# Mutating a nanobody against a glutathione-dependent peroxiredoxin

Target, a glutathione-dependent peroxiredoxin from Alphaproteobacteria: MTISLGDTLPSVTLFTKNENEVQKFDLSKWSLNKKVVFFFVPGAFTQTCSKQHLPGFVSKRDEFAKKGVDAVACISVNDPHVMLAWGHQSGAIGKIEMLSDPKAEFATALGTVKDFGQPLGIRSKRCGFVTEGGLITYLHIEEPGELSGSSAIEMLAALSC

Starting nanobody: QVQLVESGGGLVQAGDSLRLSCAASGLISRLDIMGWFRQAPGREREFVASIKLRTGTTYGTDSVKGRFAISRDNAKNTMYLQMNSLKPEDTAVYYCAAFETIGKIRLKVYWGQGTQVTVSS

Predicted starting complex, target first:
Amino acid sequence: MTISLGDTLPSVTLFTKNENEVQKFDLSKWSLNKKVVFFFVPGAFTQTCSKQHLPGFVSKRDEFAKKGVDAVACISVNDPHVMLAWGHQSGAIGKIEMLSDPKAEFATALGTVKDFGQPLGIRSKRCGFVTEGGLITYLHIEEPGELSGSSAIEMLAALSC
Amino acid sequence: QVQLVESGGGLVQAGDSLRLSCAASGLISRLDIMGWFRQAPGREREFVASIKLRTGTTYGTDSVKGRFAISRDNAKNTMYLQMNSLKPEDTAVYYCAAFETIGKIRLKVYWGQGTQVTVSS
């Protein structure tokens, strides 16, 4: 089963870390009355993710807010400690929610889970989507090695306002 | 283009029922989804319920599950929201929305003008 336009977000628990503790993150509740931009990356600290994908959203965060976006979230299978560290290194803290899906439960529920084999293992395909109150109104799943419809530039251009 | 006209709003008491209607006209053959959103004073607009027009599959937000039901009459191009066991928290402007799939990657949304629902305690 693969998620499609007009579906609602599956009910899953993600994880985040503040400076002190790892905390559960109830995605469905958090997104209920929000317009949210989500993007999945195959891995924190990897080349495309660190050089292009996440930095694009960091640099354009204010432009998304002008389009009525309440929040931008980056999701990866990496554990919450890795996601926090990557968020600090990338200048994302305070701008992008750095969320962990450590068993790939969200990716599995979306149908975007992929076994990258060794040395990477089970991860998420690169993708981007927008929700309004949990309803998916934009969705792009990347082909391997591509960064297109899930990029900040393309998602920002696709948002109507 | 697509035009959406809501009706059926009004003032009711807690525990009452109300049925909202949304009539769609214009270039409606391209629509894939219809739904309801609501906006209470001082709050962001939030999703209430939707229906996929081809399959009849419905979705609803948790706060209204079991109380609200979305349905459609394809012959009249009209979508309904049956609202039962209304609470003061349901007080809002209710907006009809219709969605057209663009390039298989996004939905273009069309909005109605909204209908006021007020639930007094």

The site combined the target's N-terminal loop (L5 to T8), the region around N33, and the strand from L135 to L139. The nanobody's CDR3 lay along that strand, its I105 and L107 forming backbone hydrogen bonds with target L139 and T137, while K52 and Y59 of CDR2 engaged target D7. Numbering is sequential along each chain, without an antibody scheme.

All structures and binding effects were predicted by computation, and none was measured. Each trial mutated the best design so far, called the incumbent.

1. The first trial combined I33V in CDR1 with T55S in CDR2. I33 had grazed target L5 and G6, while T55 had no persistent contact. Predicted affinity increased greatly, and the variant became the incumbent. V33 lightly touched target G6 and L135, and S55 remained free. Elsewhere, binder F47 lost its packing on target L135 but gained a backbone hydrogen bond with L32, and binder T61 and F99 gained packing on target L32 and T137, respectively. Binder E44 no longer sat near the like-charged target D70. The smaller valine may have let the nanobody settle differently, although neither mutation was tested alone.

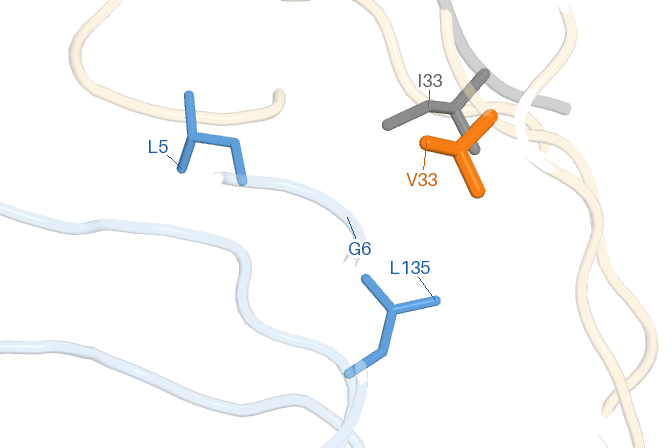
I33V beside target L5, G6 and L135, with the old side chain gray, the new one orange and target residues blue. Only one of the repeated predictions is pictured each time, with dashes for its possible hydrogen bonds; the text counts only contacts that most of the models share.

2. F99M replaced a CDR3 ring that rested on target L135 and T137. The mutation was predicted to destabilize the complex severely and was discarded. M99 retained only the L135 contact, binder F47 and T61 lost their hold on target L32, and binder E44 again approached target D70. A rigid ring probably supported the new arrangement better than a flexible chain could.

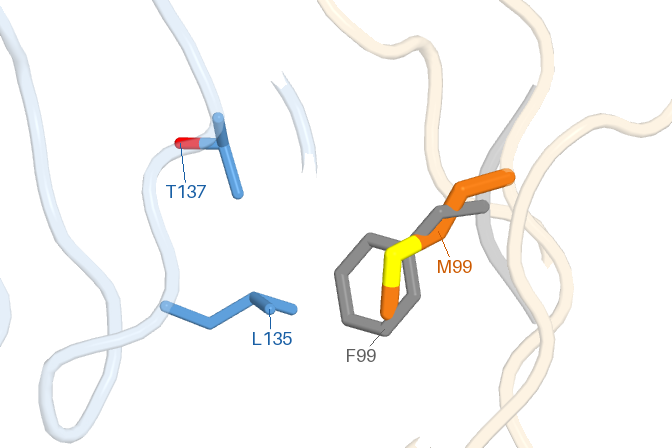
F99M beside target L135 and T137.

3. Y59I and F99V exchanged two aromatic residues for β-branched ones. Y59 had hydrogen-bonded to target D7 and packed against D7 and T8, while F99 covered target L135 and T137. Predicted affinity decreased sharply, and the incumbent stayed. No reliable binding geometry emerged. Losing the F99 ring was a plausible cause, given trial 2, but Y59I may have contributed.

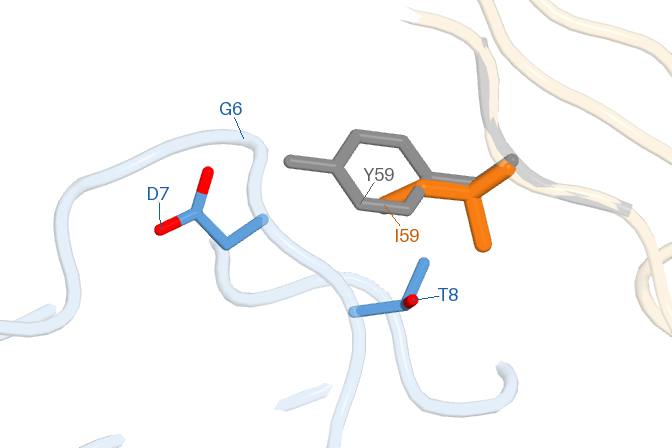
Y59I overlaid on the incumbent's pose, with target G6, D7 and T8.

4. L107T altered the CDR3 leucine that lay against target L5 and T137 and shared a backbone hydrogen bond with T137. A large destabilization was predicted, so leucine was kept. The variant could not be placed on the target with confidence. Threonine is shorter, more polar and β-branched, and probably could not reproduce leucine's hydrophobic packing.

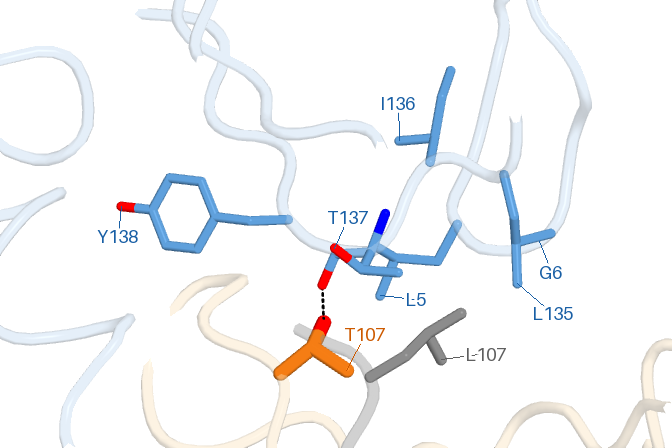
L107T among target L5, G6 and L135 to Y138.

5. Y59D and L107I changed both the tyrosine on target D7 and T8 and the leucine on target L5 and T137. Together they were predicted to destabilize the complex strongly, and neither was retained. The modelled pose was too uncertain to assign contacts. Aspartate might have repelled target D7, and isoleucine branches closer to the backbone than leucine, but these effects could not be separated.

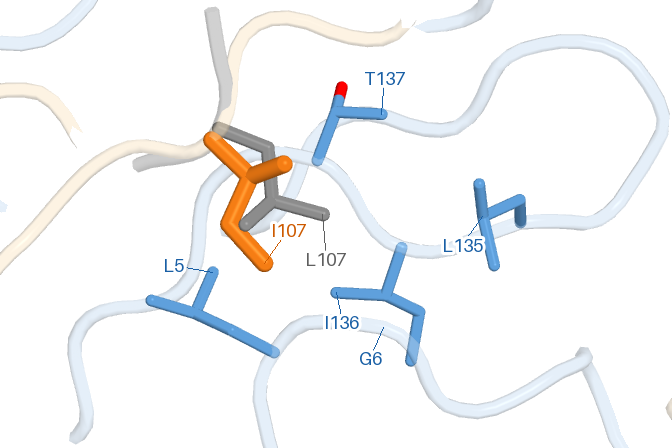
L107I among target L5, G6 and L135 to T137.

6. S50F enlarged a CDR2 residue that brushed target T8 and L135, while L107V shortened the side chain on target L5 and T137. Predicted affinity decreased steeply, leaving the incumbent in place. No dependable pose was found. Crowding at position 50, lost packing at 107, or both could have been responsible.

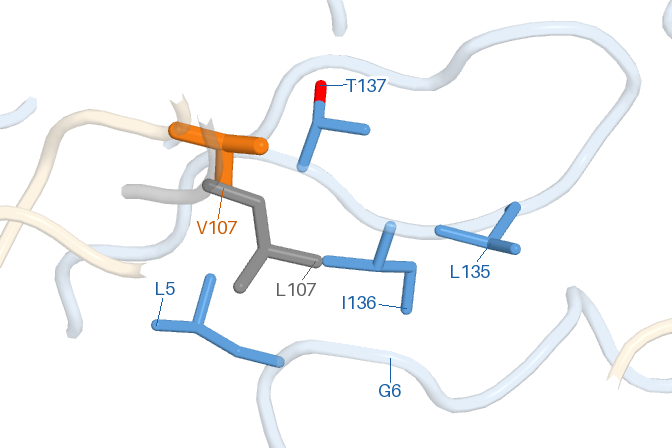
L107V overlaid on the incumbent's pose, with target L5, G6 and L135 to T137.

7. I105H changed a CDR3 residue whose backbone paired with that of target L139. It was predicted to stabilize the complex and was carried forward. H105 preserved the pairing, added another hydrogen bond to the L139 backbone and packed against target H140. Binder V33 and W111 also gained packing on target G6 and E132, respectively. Histidine likely suited this strand because its ring offers both a flat surface and hydrogen-bonding nitrogens, which isoleucine's side chain lacks.

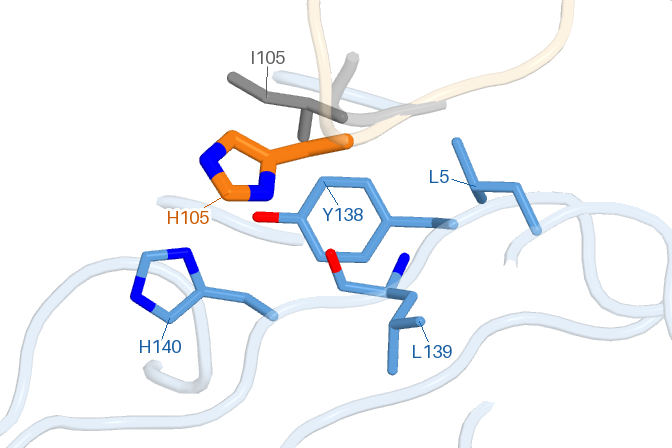
I105H beside target L5, Y138, L139 and H140.

8. S29D in CDR1 and K108R in CDR3 changed residues with no lasting target contact. Predicted affinity was essentially unchanged, and the incumbent remained. Neither new side chain engaged the target, which probably explained the result. Binder R106 lost its packing on target A158 at no evident cost.

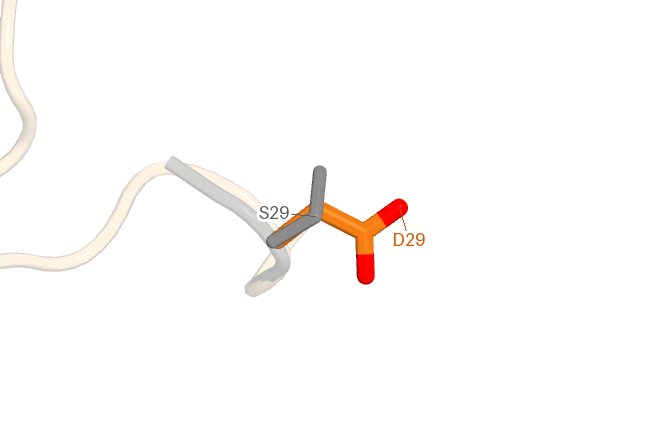
S29D, with no target residue near enough to draw.

9. G103N and V109R altered two CDR3 positions, neither in steady contact with the target. Predicted affinity increased, and both mutations entered the incumbent. R109 formed a salt bridge with target E132, while N103 only skimmed target L5. Packing was lost between binder R106 and target Y138, and between binder W111 and target E132. The new charge pair seemed the likeliest benefit, but no variant isolated it from G103N.

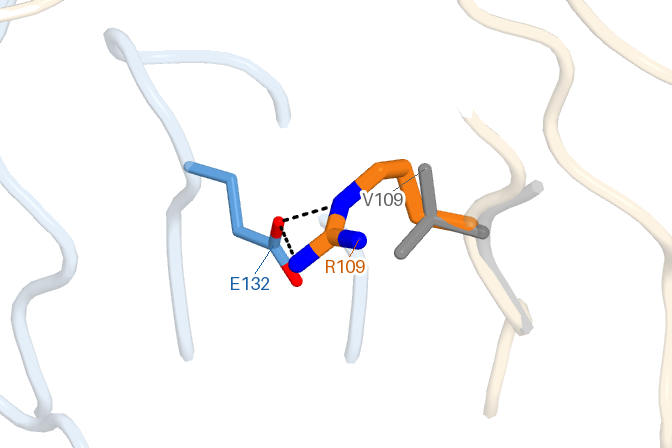
V109R beside target E132.

10. R106Y and L107W placed adjacent aromatic residues in CDR3. By now R106 packed against target A158 and C161 and hydrogen-bonded to their backbones, while L107 still rested on target L5 and T137. The pair was predicted to destabilize the complex greatly and was dropped. Its contacts could not be modelled reliably. Tryptophan may have been too bulky for the leucine's place, though an effect of R106Y could not be excluded.

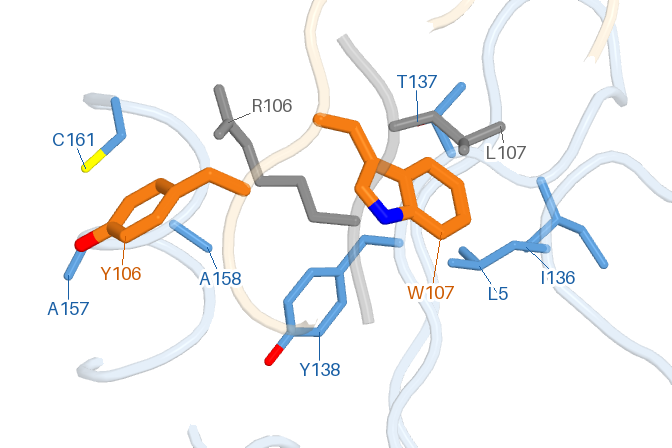
R106Y and L107W overlaid on the incumbent's pose, near target L5, T137, Y138, A158 and C161.

11. Y59S and R106N shortened the side chains that met target D7 and T8, and target A158 and C161, respectively. Predicted affinity held about level, so the incumbent was kept. S59 packed against target T8 and hydrogen-bonded to it, while N106 lay against target Y138. Either the new contacts compensated for the old, or the original side chains had contributed little.

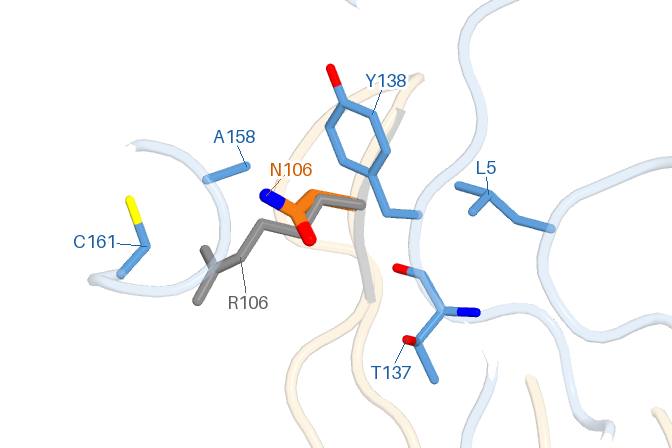
R106N among target L5, T137, Y138, A158 and C161.

12. L107V, this time alone, removed one carbon from the side chain contacting target L5 and T137. The result was a large decrease in predicted affinity, and the mutation was rejected. No trustworthy pose emerged. Valine was thus damaging even without S50F, suggesting that this position needed leucine's reach and shape as well as its hydrophobicity.

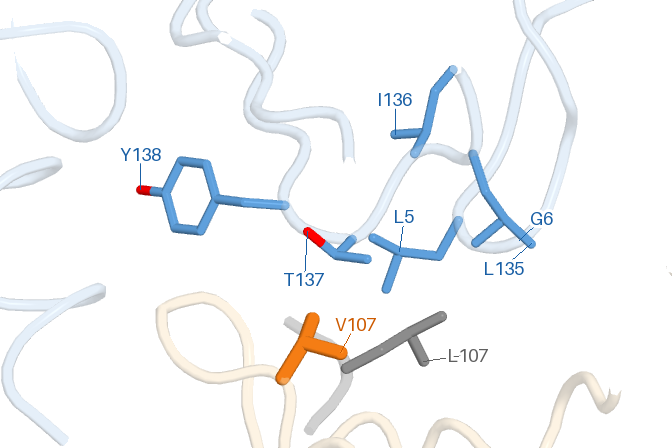
L107V overlaid on the incumbent's pose, with target L5, G6 and L135 to Y138.

13. Y59M and R106T replaced the tyrosine on target D7 and T8 and the arginine on target A158 and C161. The complex was predicted to be about as stable as before, and the incumbent stood. M59 kept only the packing on T8, T106 made glancing contacts with target L5, T137 and Y138, and binder E44 lost its packing on target N33. As in trial 11, the original hydrogen bonds appeared dispensable.

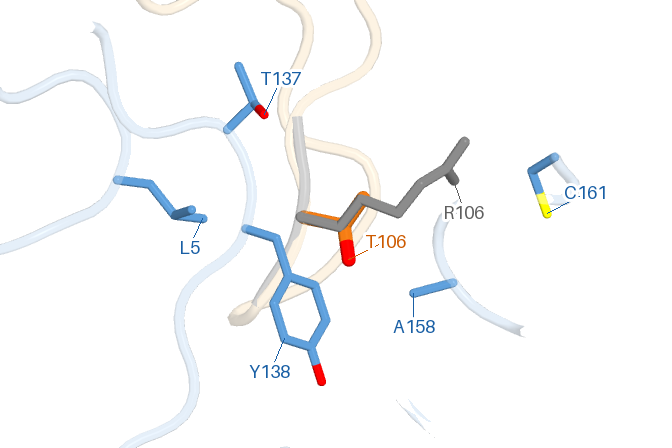
R106T among target L5, T137, Y138, A158 and C161.

14. N103Y enlarged a residue that just reached target L5, while L107A reduced the leucine on target L5 and T137 to a methyl side chain. Strong destabilization was predicted, and both mutations were discarded. The binding geometry was uncertain. Lost packing at 107 would fit the valine and threonine results, although the tyrosine's share was unknown.

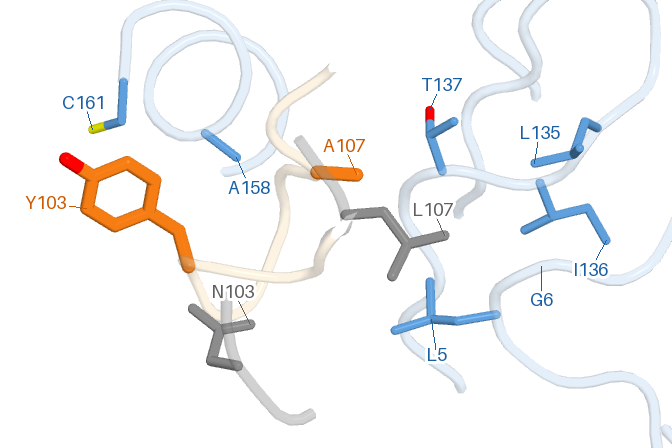
N103Y and L107A overlaid on the incumbent's pose, near target L5, G6 and L135 to T137.

15. D32E lengthened an acidic CDR1 residue in faint contact with target L5. Predicted affinity scarcely moved, and aspartate was retained. Binder E32 made no sustained contact, consistent with a peripheral position where a change that preserved charge mattered little.

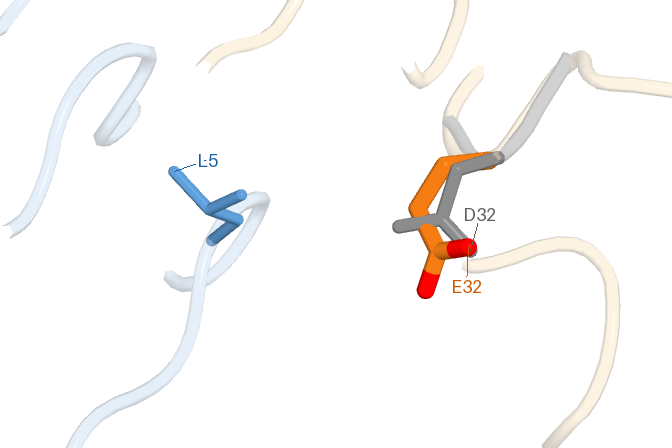
D32E beside target L5.

16. L107F put an aromatic ring in place of the leucine on target L5 and T137. Predicted affinity decreased, though less than with the other replacements here, and leucine stayed. F107 kept both contacts and the backbone hydrogen bond, and also reached target G6. Binder V33 shifted from target G6 to L135, binder K52 gained packing on target G6 and D7, and binder T61 lost target L32. These contacts did not clearly explain the decrease. The ring may have supplied enough hydrophobic reach while disturbing the surrounding fit.

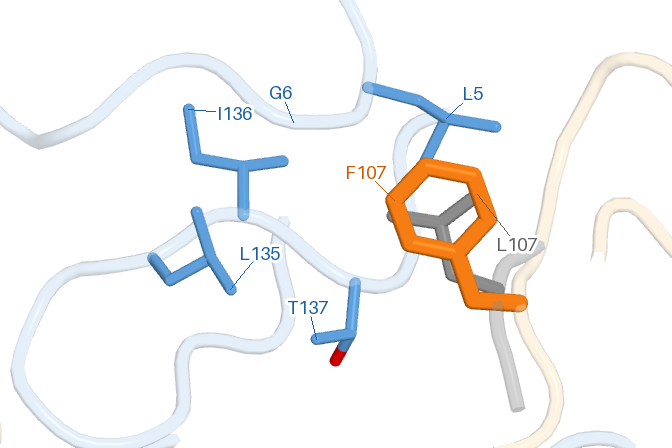
L107F among target L5, G6 and L135 to T137.

The best design was the incumbent from trial 9, carrying I33V, T55S, G103N, I105H and V109R. Its interface was modelled with confidence, and its predicted affinity was far above that of the start.

Final nanobody: QVQLVESGGGLVQAGDSLRLSCAASGLISRLDVMGWFRQAPGREREFVASIKLRSGTTYGTDSVKGRFAISRDNAKNTMYLQMNSLKPEDTAVYYCAAFETINKHRLKRYWGQGTQVTVSS

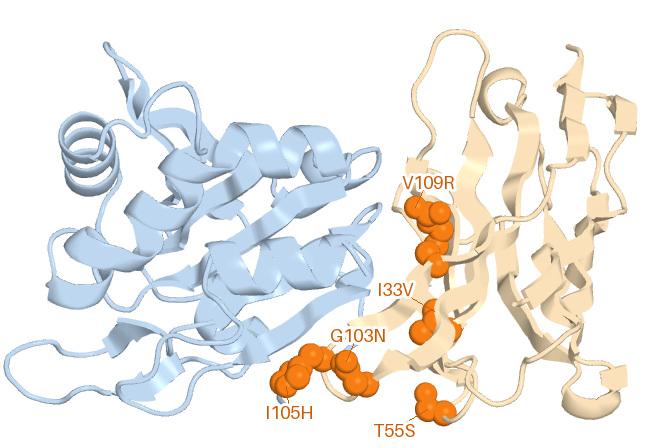
The final complex, with the target pale blue, the nanobody pale orange and the mutated side chains as orange spheres.

The predictions favored a CDR3 paired backbone to backbone with target T137 and L139, supported by leucine at binder position 107, against target L5 and T137, and phenylalanine at 99, against target L135 and T137. They also favored histidine at 105, reaching target L139 and H140. Valine at 33 and an arginine at 109 facing target E132 belonged to favorable pairs, with S55 and N103 respectively. Binder K52 supplied a salt bridge to target D7, and framework F47 and T61 held target L32, though these three were never mutated.

Binder positions 59 and 106 tolerated some smaller side chains when changed together, and the mutations at 29, 32 and 108 offered no predicted gain. The changes to avoid were removing the ring at 99 and replacing L107, where shorter, β-branched side chains were predicted to be very costly and even phenylalanine fell short.